# A nanobody on a Parcubacteria PPC domain protein: interface notes

## The starting design and how it sat

The target was a PPC domain-containing protein from an unclassified member of the Parcubacteria group, and the binder was a nanobody. Every structure and every binding outcome here was computed; nothing was measured in a lab. Residues are numbered sequentially along each chain, not by an antibody scheme.

Target sequence: MIVFKKGEDFIPALKRYFQKHKIKSASFFGLGGFLKAELAFYDLKTRKYNEKKFDGPFEVPSLVGNLAQAEGKDFMHIHAVLGKKNFQAFGGHLLSATVGGTLELTILPEAGLSRKLDKGTGLRLLNI

Starting nanobody: QVQLVESGGGLVQAGDSLRLACAASGITSSPYAMGWFRQAPGKEREYIARIKWREGIAYYADSVKGRYTISRDNAKNTAYLQMNSLKPEDTANYYCAAKLQPYSGTSAELYDYWGQGTQVTVSS

Predicted complex (target, then binder):
């Protein structure tokens, strides 16, 4: 279990954590809050990310992801659900986020996860 | 192996222009973005600019907005940084970087590959 503090830039902070602890493969999930976030939707036809910034604050009832190796580099794939104060929820691929009150992340070890470019989608998919 | 090689640095006078190039080799697929950072002696690396590789959309730090232009040549796997109206405070080692993943932040930790740097010195 790891905890991120209010105001932290979540993506680079998580990347630093994996590098510091020499973790190369993992599954992870968590909950908490974001002050702001940027999400993406991948259009399979155009092979482009449709990206949007969202000003919070948000509840984060669900954040899921994994860490794998792609071309010898750490590759984090993260999706999040954001809850508004009226309890409507939306989500997508997470590009960036600033931690709200807290973010609590459970990390499960994985063995040898890798990704390679899939020509059919244009995405770096898990090679299992 | 992926290699990024910067070129075009040098000694210039205030008000001059320079164009830096960053040639990428060994990449099996196009990166999500390429960017430029700089580091003056005793200071942290500073984000300068990035370009989304497929889309060609450019982003700039406030410190260089209006003076610098980032561009790319997909056929040569090369990114360029045109630097105009150079000031002594622009003196730094300039690093090219590439990132594989669609992270939107400006943090250096988001970039997977780095060049060795090219020195730009701007005299008054």
């Amino acid at each position: 279990m790891i905890v991120f503090k209010k105001g932290e830039d979540f993506i680079p902070a998580l990347k630093r954590y994996f590098q510091k602890h020499k973790i190369k493969s993992a599954s992870f999930f968590g909950l908490g809050g974001f002050l702001k976030a940027e999400l993406a939707f991948y259009d399979l036809k155009t092979r482009k990310y449709n990206e949007k910034k969202f000003d919070g604050p948000f509840e984060v009832p669900s954040l899921v992801g994994n860490l794998a190796q792609a071309e010898g580099k750490d590759f984090m794939h993260i999706h999040a659900v954001l809850g508004k104060k009226n309890f409507q929820a939306f989500g997508g691929h997470l590009l960036s986020a600033t931690v709200g009150g807290t973010l609590e992340l459970t990390i499960l070890p994985e063995a040898g996860l890798s990704r390679k470019l899939d020509k059919g989608t244009g995405l770096r998919l898990l090679n299992i | 192996q992926v290699q990024l090689v910067e070129s075009g640095g040098g000694l210039v006078q205030a008000g001059d222009s320079l164009r830096l190039a960053c040639a990428a080799s060994g990449i099996t697929s196009s990166p999500y973005a390429m960017g430029w950072f700089r580091q003056a002696p005793g200071k942290e690396r500073e984000y300068i600019a990035r370009i989304k590789w497929r889309e060609g959309i450019a982003y700039y730090a406030d410190s260089v907005k209006g003076r610098y232009t980032i561009s790319r040549d997909n056929a040569k796997n090369t990114a360029y940084l045109q630097m105009n109206s150079l000031k002594p405070e622009d003196t730094a080692n300039y690093y090219c970087a590439a990132k594989l993943q669609p992270y939107s932040g400006t943090s250096a930790e988001l970039y997977d590959y780095w060049g060795q740097g090219t020195q730009v010195t701007v005299s008054s």

In the model, CDR3 did most of the work. The binder's P102 and Y103 lay against a largely nonpolar patch (the target's I11, M76 and L95, with Y49 and H93 nearby), while S104 hydrogen-bonded to the target's E38 and S96. Further along, E109 and D112 met the target's basic K15 and R16. CDR1 and CDR2 faced a more polar area, where the binder's K52 formed a salt bridge with the target's E51.

## CDR1: positions 29 and 32

The first mutant was S29A. Versus the parent, it was predicted to bind equally well, so the parent stayed. S29 in CDR1 had hydrogen-bonded to the target's E71 and R124 and touched L117. Alanine kept only the L117 contact, and the binder's L100 also lost its contact with R124. Those hydrogen bonds probably contributed little.

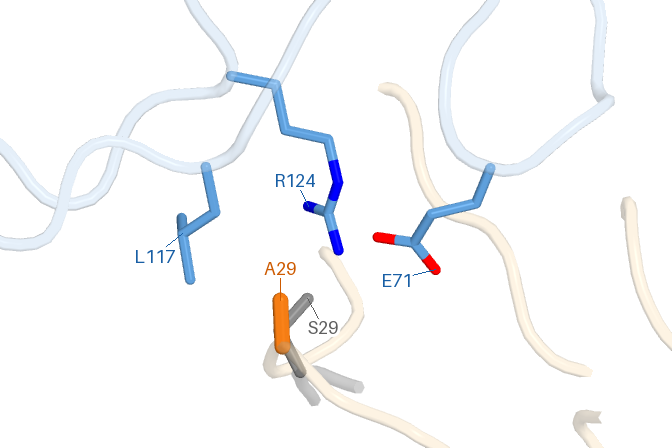
S29A with the target's E71, L117 and R124; the old side chain is gray, the new one orange and the target blue. Only one of the repeated predictions is pictured each time, with dashes for its possible hydrogen bonds; some don't hold up in repeat predictions, and the text doesn't count them.

Next came Y32R, also in CDR1. The predicted binding call against the target was no change, and the parent was kept. Y32 had hydrogen-bonded to the target's E51; R32 lay against the target's Y49 instead. One contact was traded for another, which may be why the result was level.

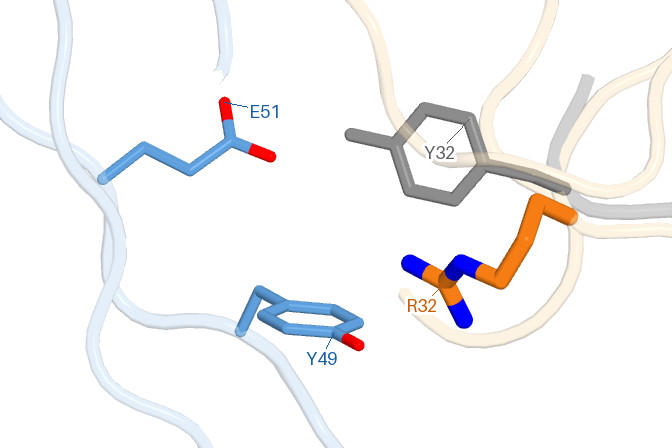
Y32R with the target's Y49 and E51.

The same edit returned in a double mutant, Y32R/Y103K. With both, the binder likely ranked below the parent, which was retained. R32 now formed a salt bridge with the target's E51. In CDR3, Y103 had packed on the target's I11 and M76 and hydrogen-bonded to the backbone of M76; K103 kept only I11. Since Y32R alone had been neutral, suspicion falls on Y103K, perhaps because a charged chain suits that nonpolar surface poorly.

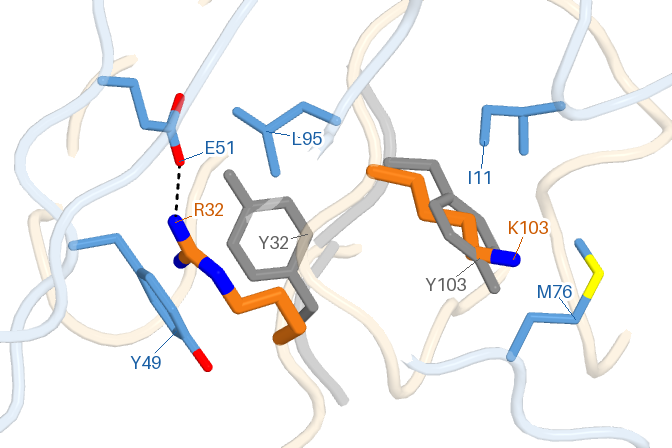
Y32R/Y103K with the target's I11, Y49, E51, M76 and L95.

## The middle of CDR3: positions 102 to 104

P102T/S104T was tried next; binding to the target rose, per model, and this double mutant became the parent. P102 had packed on the target's Y49, H93 and L95, whereas T102 kept Y49 and hydrogen-bonded to H93. T104 preserved serine's hydrogen bonds to E38 and S96 and added packing on E38 and L95. Threonine's extra methyl group may have helped at 104, but the two edits came together and the gain can't be assigned to either.

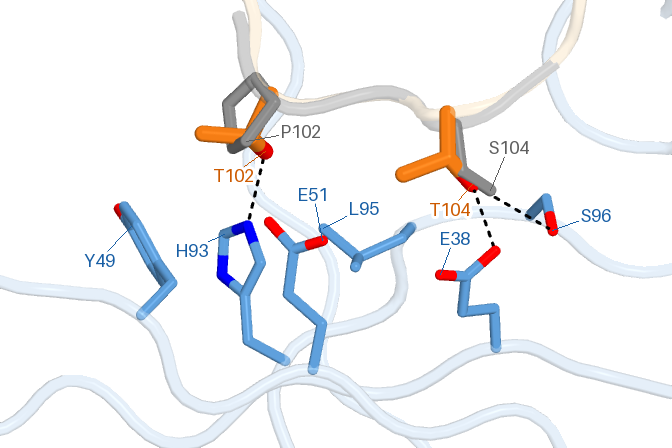
P102T/S104T with the target's E38, Y49, E51, H93, L95 and S96.

Position 104 was then edited again, as T104Y. Versus the parent, this mutant was predicted to bind worse, and it was dropped. Y104 still packed on the target's E38 and L95 and kept the backbone pairing with L95, but the hydrogen bonds to E38 and S96 were gone. Tyrosine is probably too bulky to replace threonine's compact hydroxyl here.

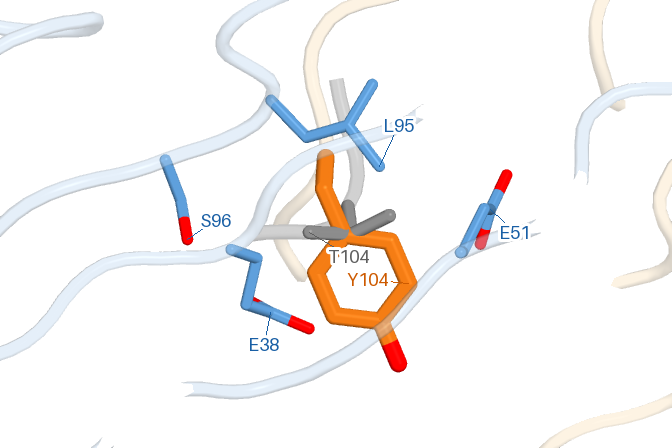
T104Y with the target's E38, E51, L95 and S96.

One position back was Y103W. The computed binding call against the target was a gain, and W103 went into the parent. Y103 had by then been packing on the target's I11, M76 and L95 and hydrogen-bonding to the backbone of M76. Tryptophan gave up that hydrogen bond but kept all three packing contacts. Its larger aromatic surface may have more than made up the difference.

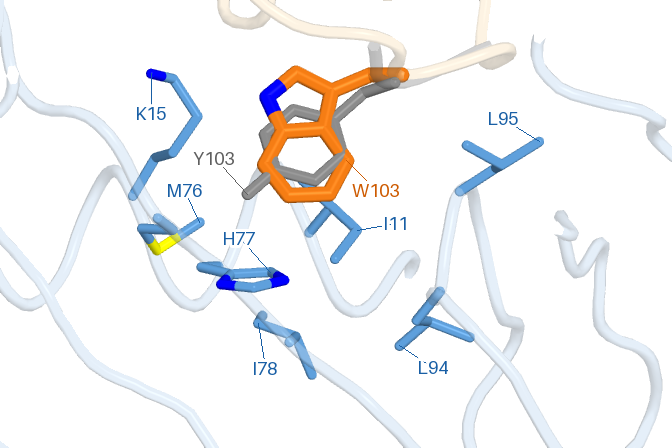
Y103W with the target's I11, K15, M76, H77, I78, L94 and L95.

## The rest of CDR3 and the CDR2 edge

L110E changed a residue late in CDR3. With it, the binder likely ranked far below the parent, which stayed in place. L110 had packed on the target's I11 and P12. E110 lost both and put a negative charge near the target's D9, so lost nonpolar contact and like-charge repulsion are both plausible causes.

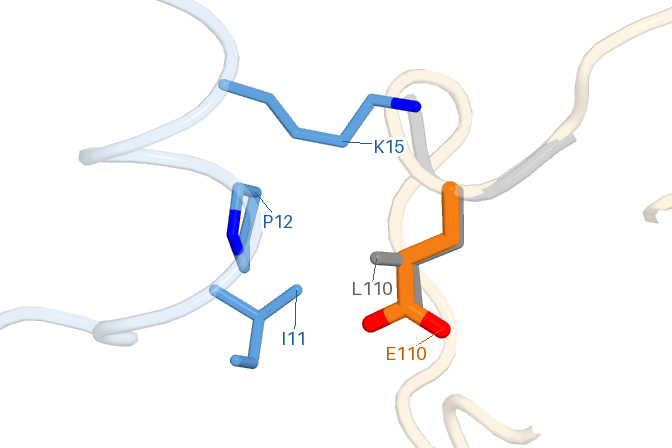
L110E with the target's I11, P12 and K15.

The next mutant joined a CDR2 edit to a CDR3 edit: Y59G/L100I. Binding to the target dropped, per model, and neither edit was carried forward. Y59 had made only marginal contact with the target's E51, and G59 made none that lasted. L100 had packed on K73 and R124; I100 kept R124 and picked up A70 and F75. The contacts don't clearly explain the loss, nor do they show which edit caused it.

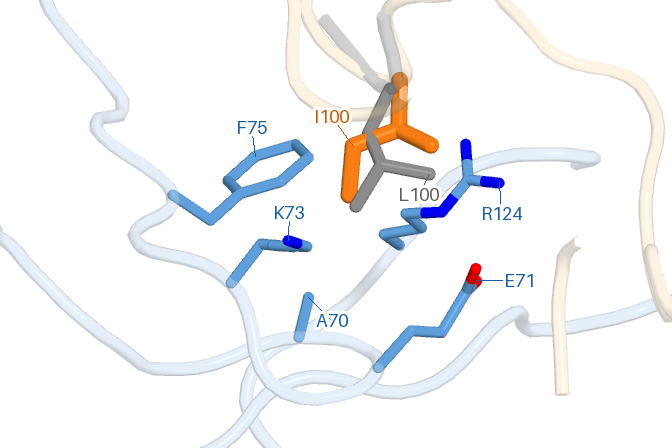
The L100I half of Y59G/L100I with the target's A70, E71, K73, F75 and R124.

At the basic end of the site, the edit was E109W. Versus the parent, it was predicted to bind equally well, and the parent didn't change. E109 had formed a salt bridge with the target's R16 and packed on P12 and R16. W109 lost the salt bridge, kept the packing and reached Q19. The broader aromatic contact perhaps offset the missing charge pair.

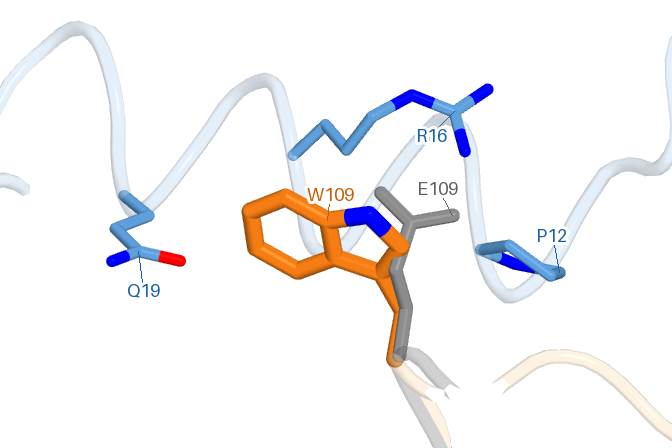
E109W with the target's P12, R16 and Q19.

Q101S shortened a polar side chain in CDR3. The predicted binding call against the target was a loss, so Q101 was kept. Glutamine had packed on the target's F75 and M76 and hydrogen-bonded to the backbone of M76. Serine had only a faint contact with F75, likely because it is too short to do the same job.

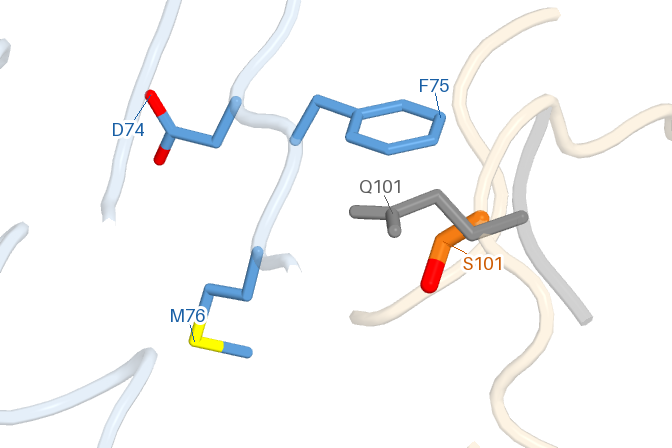
Q101S with the target's D74, F75 and M76.

CDR2 came up again with Y59H. With this edit alone, the binder likely ranked alongside the parent, which was left as it was. Y59's slight contact with the target's E51 disappeared, apparently at no cost. Position 59 seems to matter little, though histidine's result doesn't prove that glycine was harmless in the earlier double mutant.

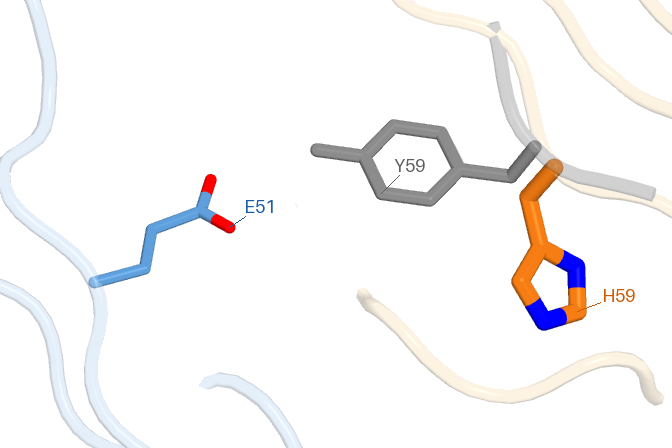
Y59H with the target's E51.

## CDR3 again: positions 102 to 109

T104Y was tried a second time, now beside W103; binding to the target fell sharply, per model, and T104 stayed. Y104 gained a hydrogen bond to the target's E51 but again lost those to E38 and S96. The bulk that seemed unsuitable beside Y103 may have been harder still to fit beside tryptophan.

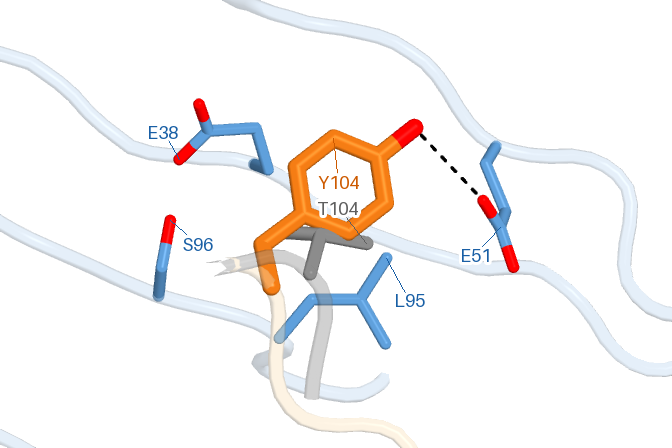
T104Y, in the parent carrying W103, with the target's E38, E51, L95 and S96.

E109Q followed. Versus the parent, it was predicted to bind better, and Q109 was carried forward. The salt bridge with the target's R16 was lost, but glutamine packed on P12, K15 and R16 and hydrogen-bonded to Q19. A neutral amide of similar length probably suits this mixed polar surface, where the charge pair seems dispensable.

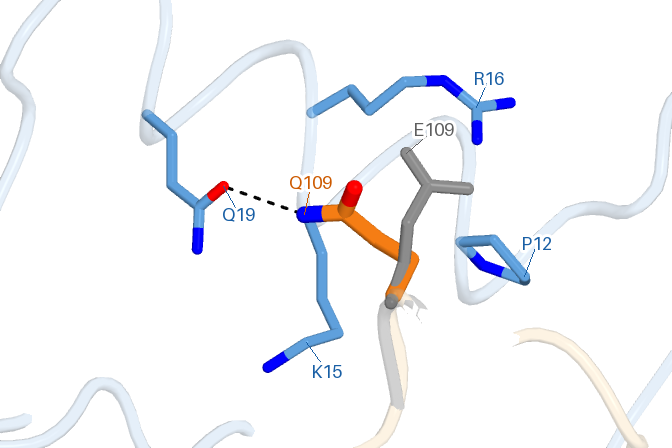
E109Q with the target's P12, K15, R16 and Q19.

T102P put back the starting design's proline. The modelled binding call against the target was a gain, and P102 joined the parent. T102 had been packing on the target's Y49 alone, its hydrogen bond to H93 having vanished with E109Q. Proline packed on both Y49 and L95, and its nonpolar ring plausibly suits them better.

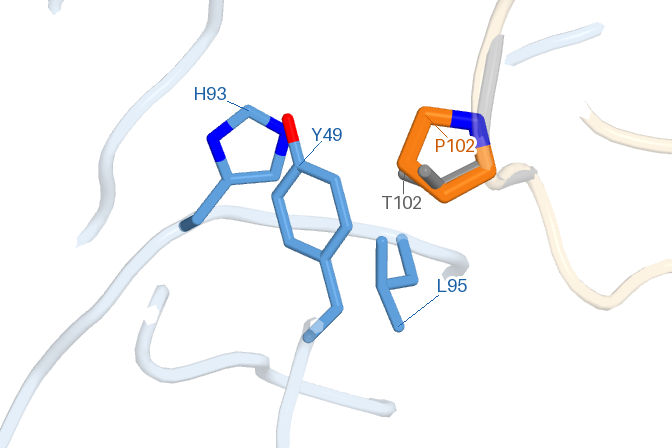
T102P with the target's Y49, H93 and L95.

W103I tested a smaller nonpolar side chain at 103. With it, the binder likely ranked far below the parent, and W103 was kept. I103 touched only the target's I11, losing M76 and L95. Isoleucine is nonpolar but probably too small, and not aromatic, so it can't cover the same patch.

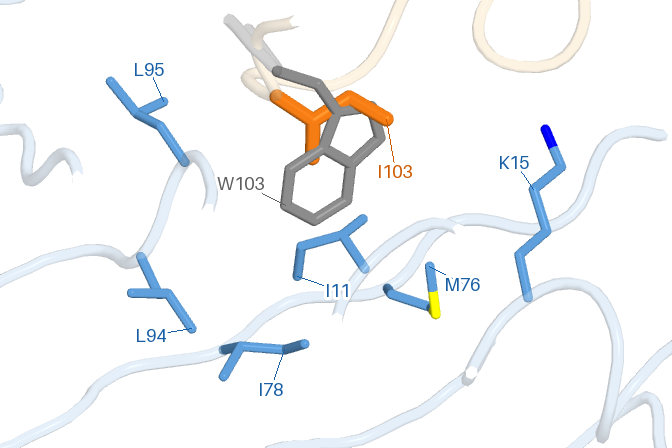
W103I with the target's I11, K15, M76, I78, L94 and L95.

## The final design

The overall best was the parent after T102P. It differed from the start by Y103W, S104T and E109Q, and was predicted to bind far better.

Final nanobody: QVQLVESGGGLVQAGDSLRLACAASGITSSPYAMGWFRQAPGKEREYIARIKWREGIAYYADSVKGRYTISRDNAKNTAYLQMNSLKPEDTANYYCAAKLQPWTGTSAQLYDYWGQGTQVTVSS

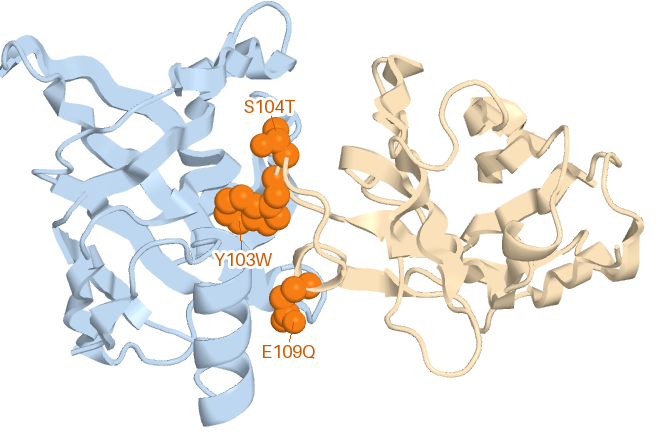
The whole final complex, target pale blue and binder pale orange, with the side chains that differ from the start as orange spheres.

## What this target wants from a binder

The predictions favor a CDR3-led interface built around a large aromatic side chain at 103, lying on the target's I11, M76 and L95. Tryptophan ranked above tyrosine; isoleucine ranked far below tryptophan, and lysine did poorly in a double mutant. L110 extends the nonpolar contact to I11 and P12, and an acid there is best avoided.

Beside that patch, 104 favors a small hydroxyl side chain that can hydrogen-bond to E38 and S96. Tyrosine failed there twice. Threonine is the best-supported choice, though its advantage over serine was never isolated. At 102, proline beat threonine in the later parent, but the earlier double mutant leaves some doubt about whether that holds in every context.

Position 101 favors glutamine's length and polar end, which reach F75 and the backbone of M76. At 109, neutral glutamine ranked best and tryptophan merely matched glutamate, so a salt bridge to R16 looks unnecessary. Positions 29, 32 and 59 tolerated the single edits tried, which makes them less promising places to seek large gains. L100 is better left alone until L100I has been tested without Y59G.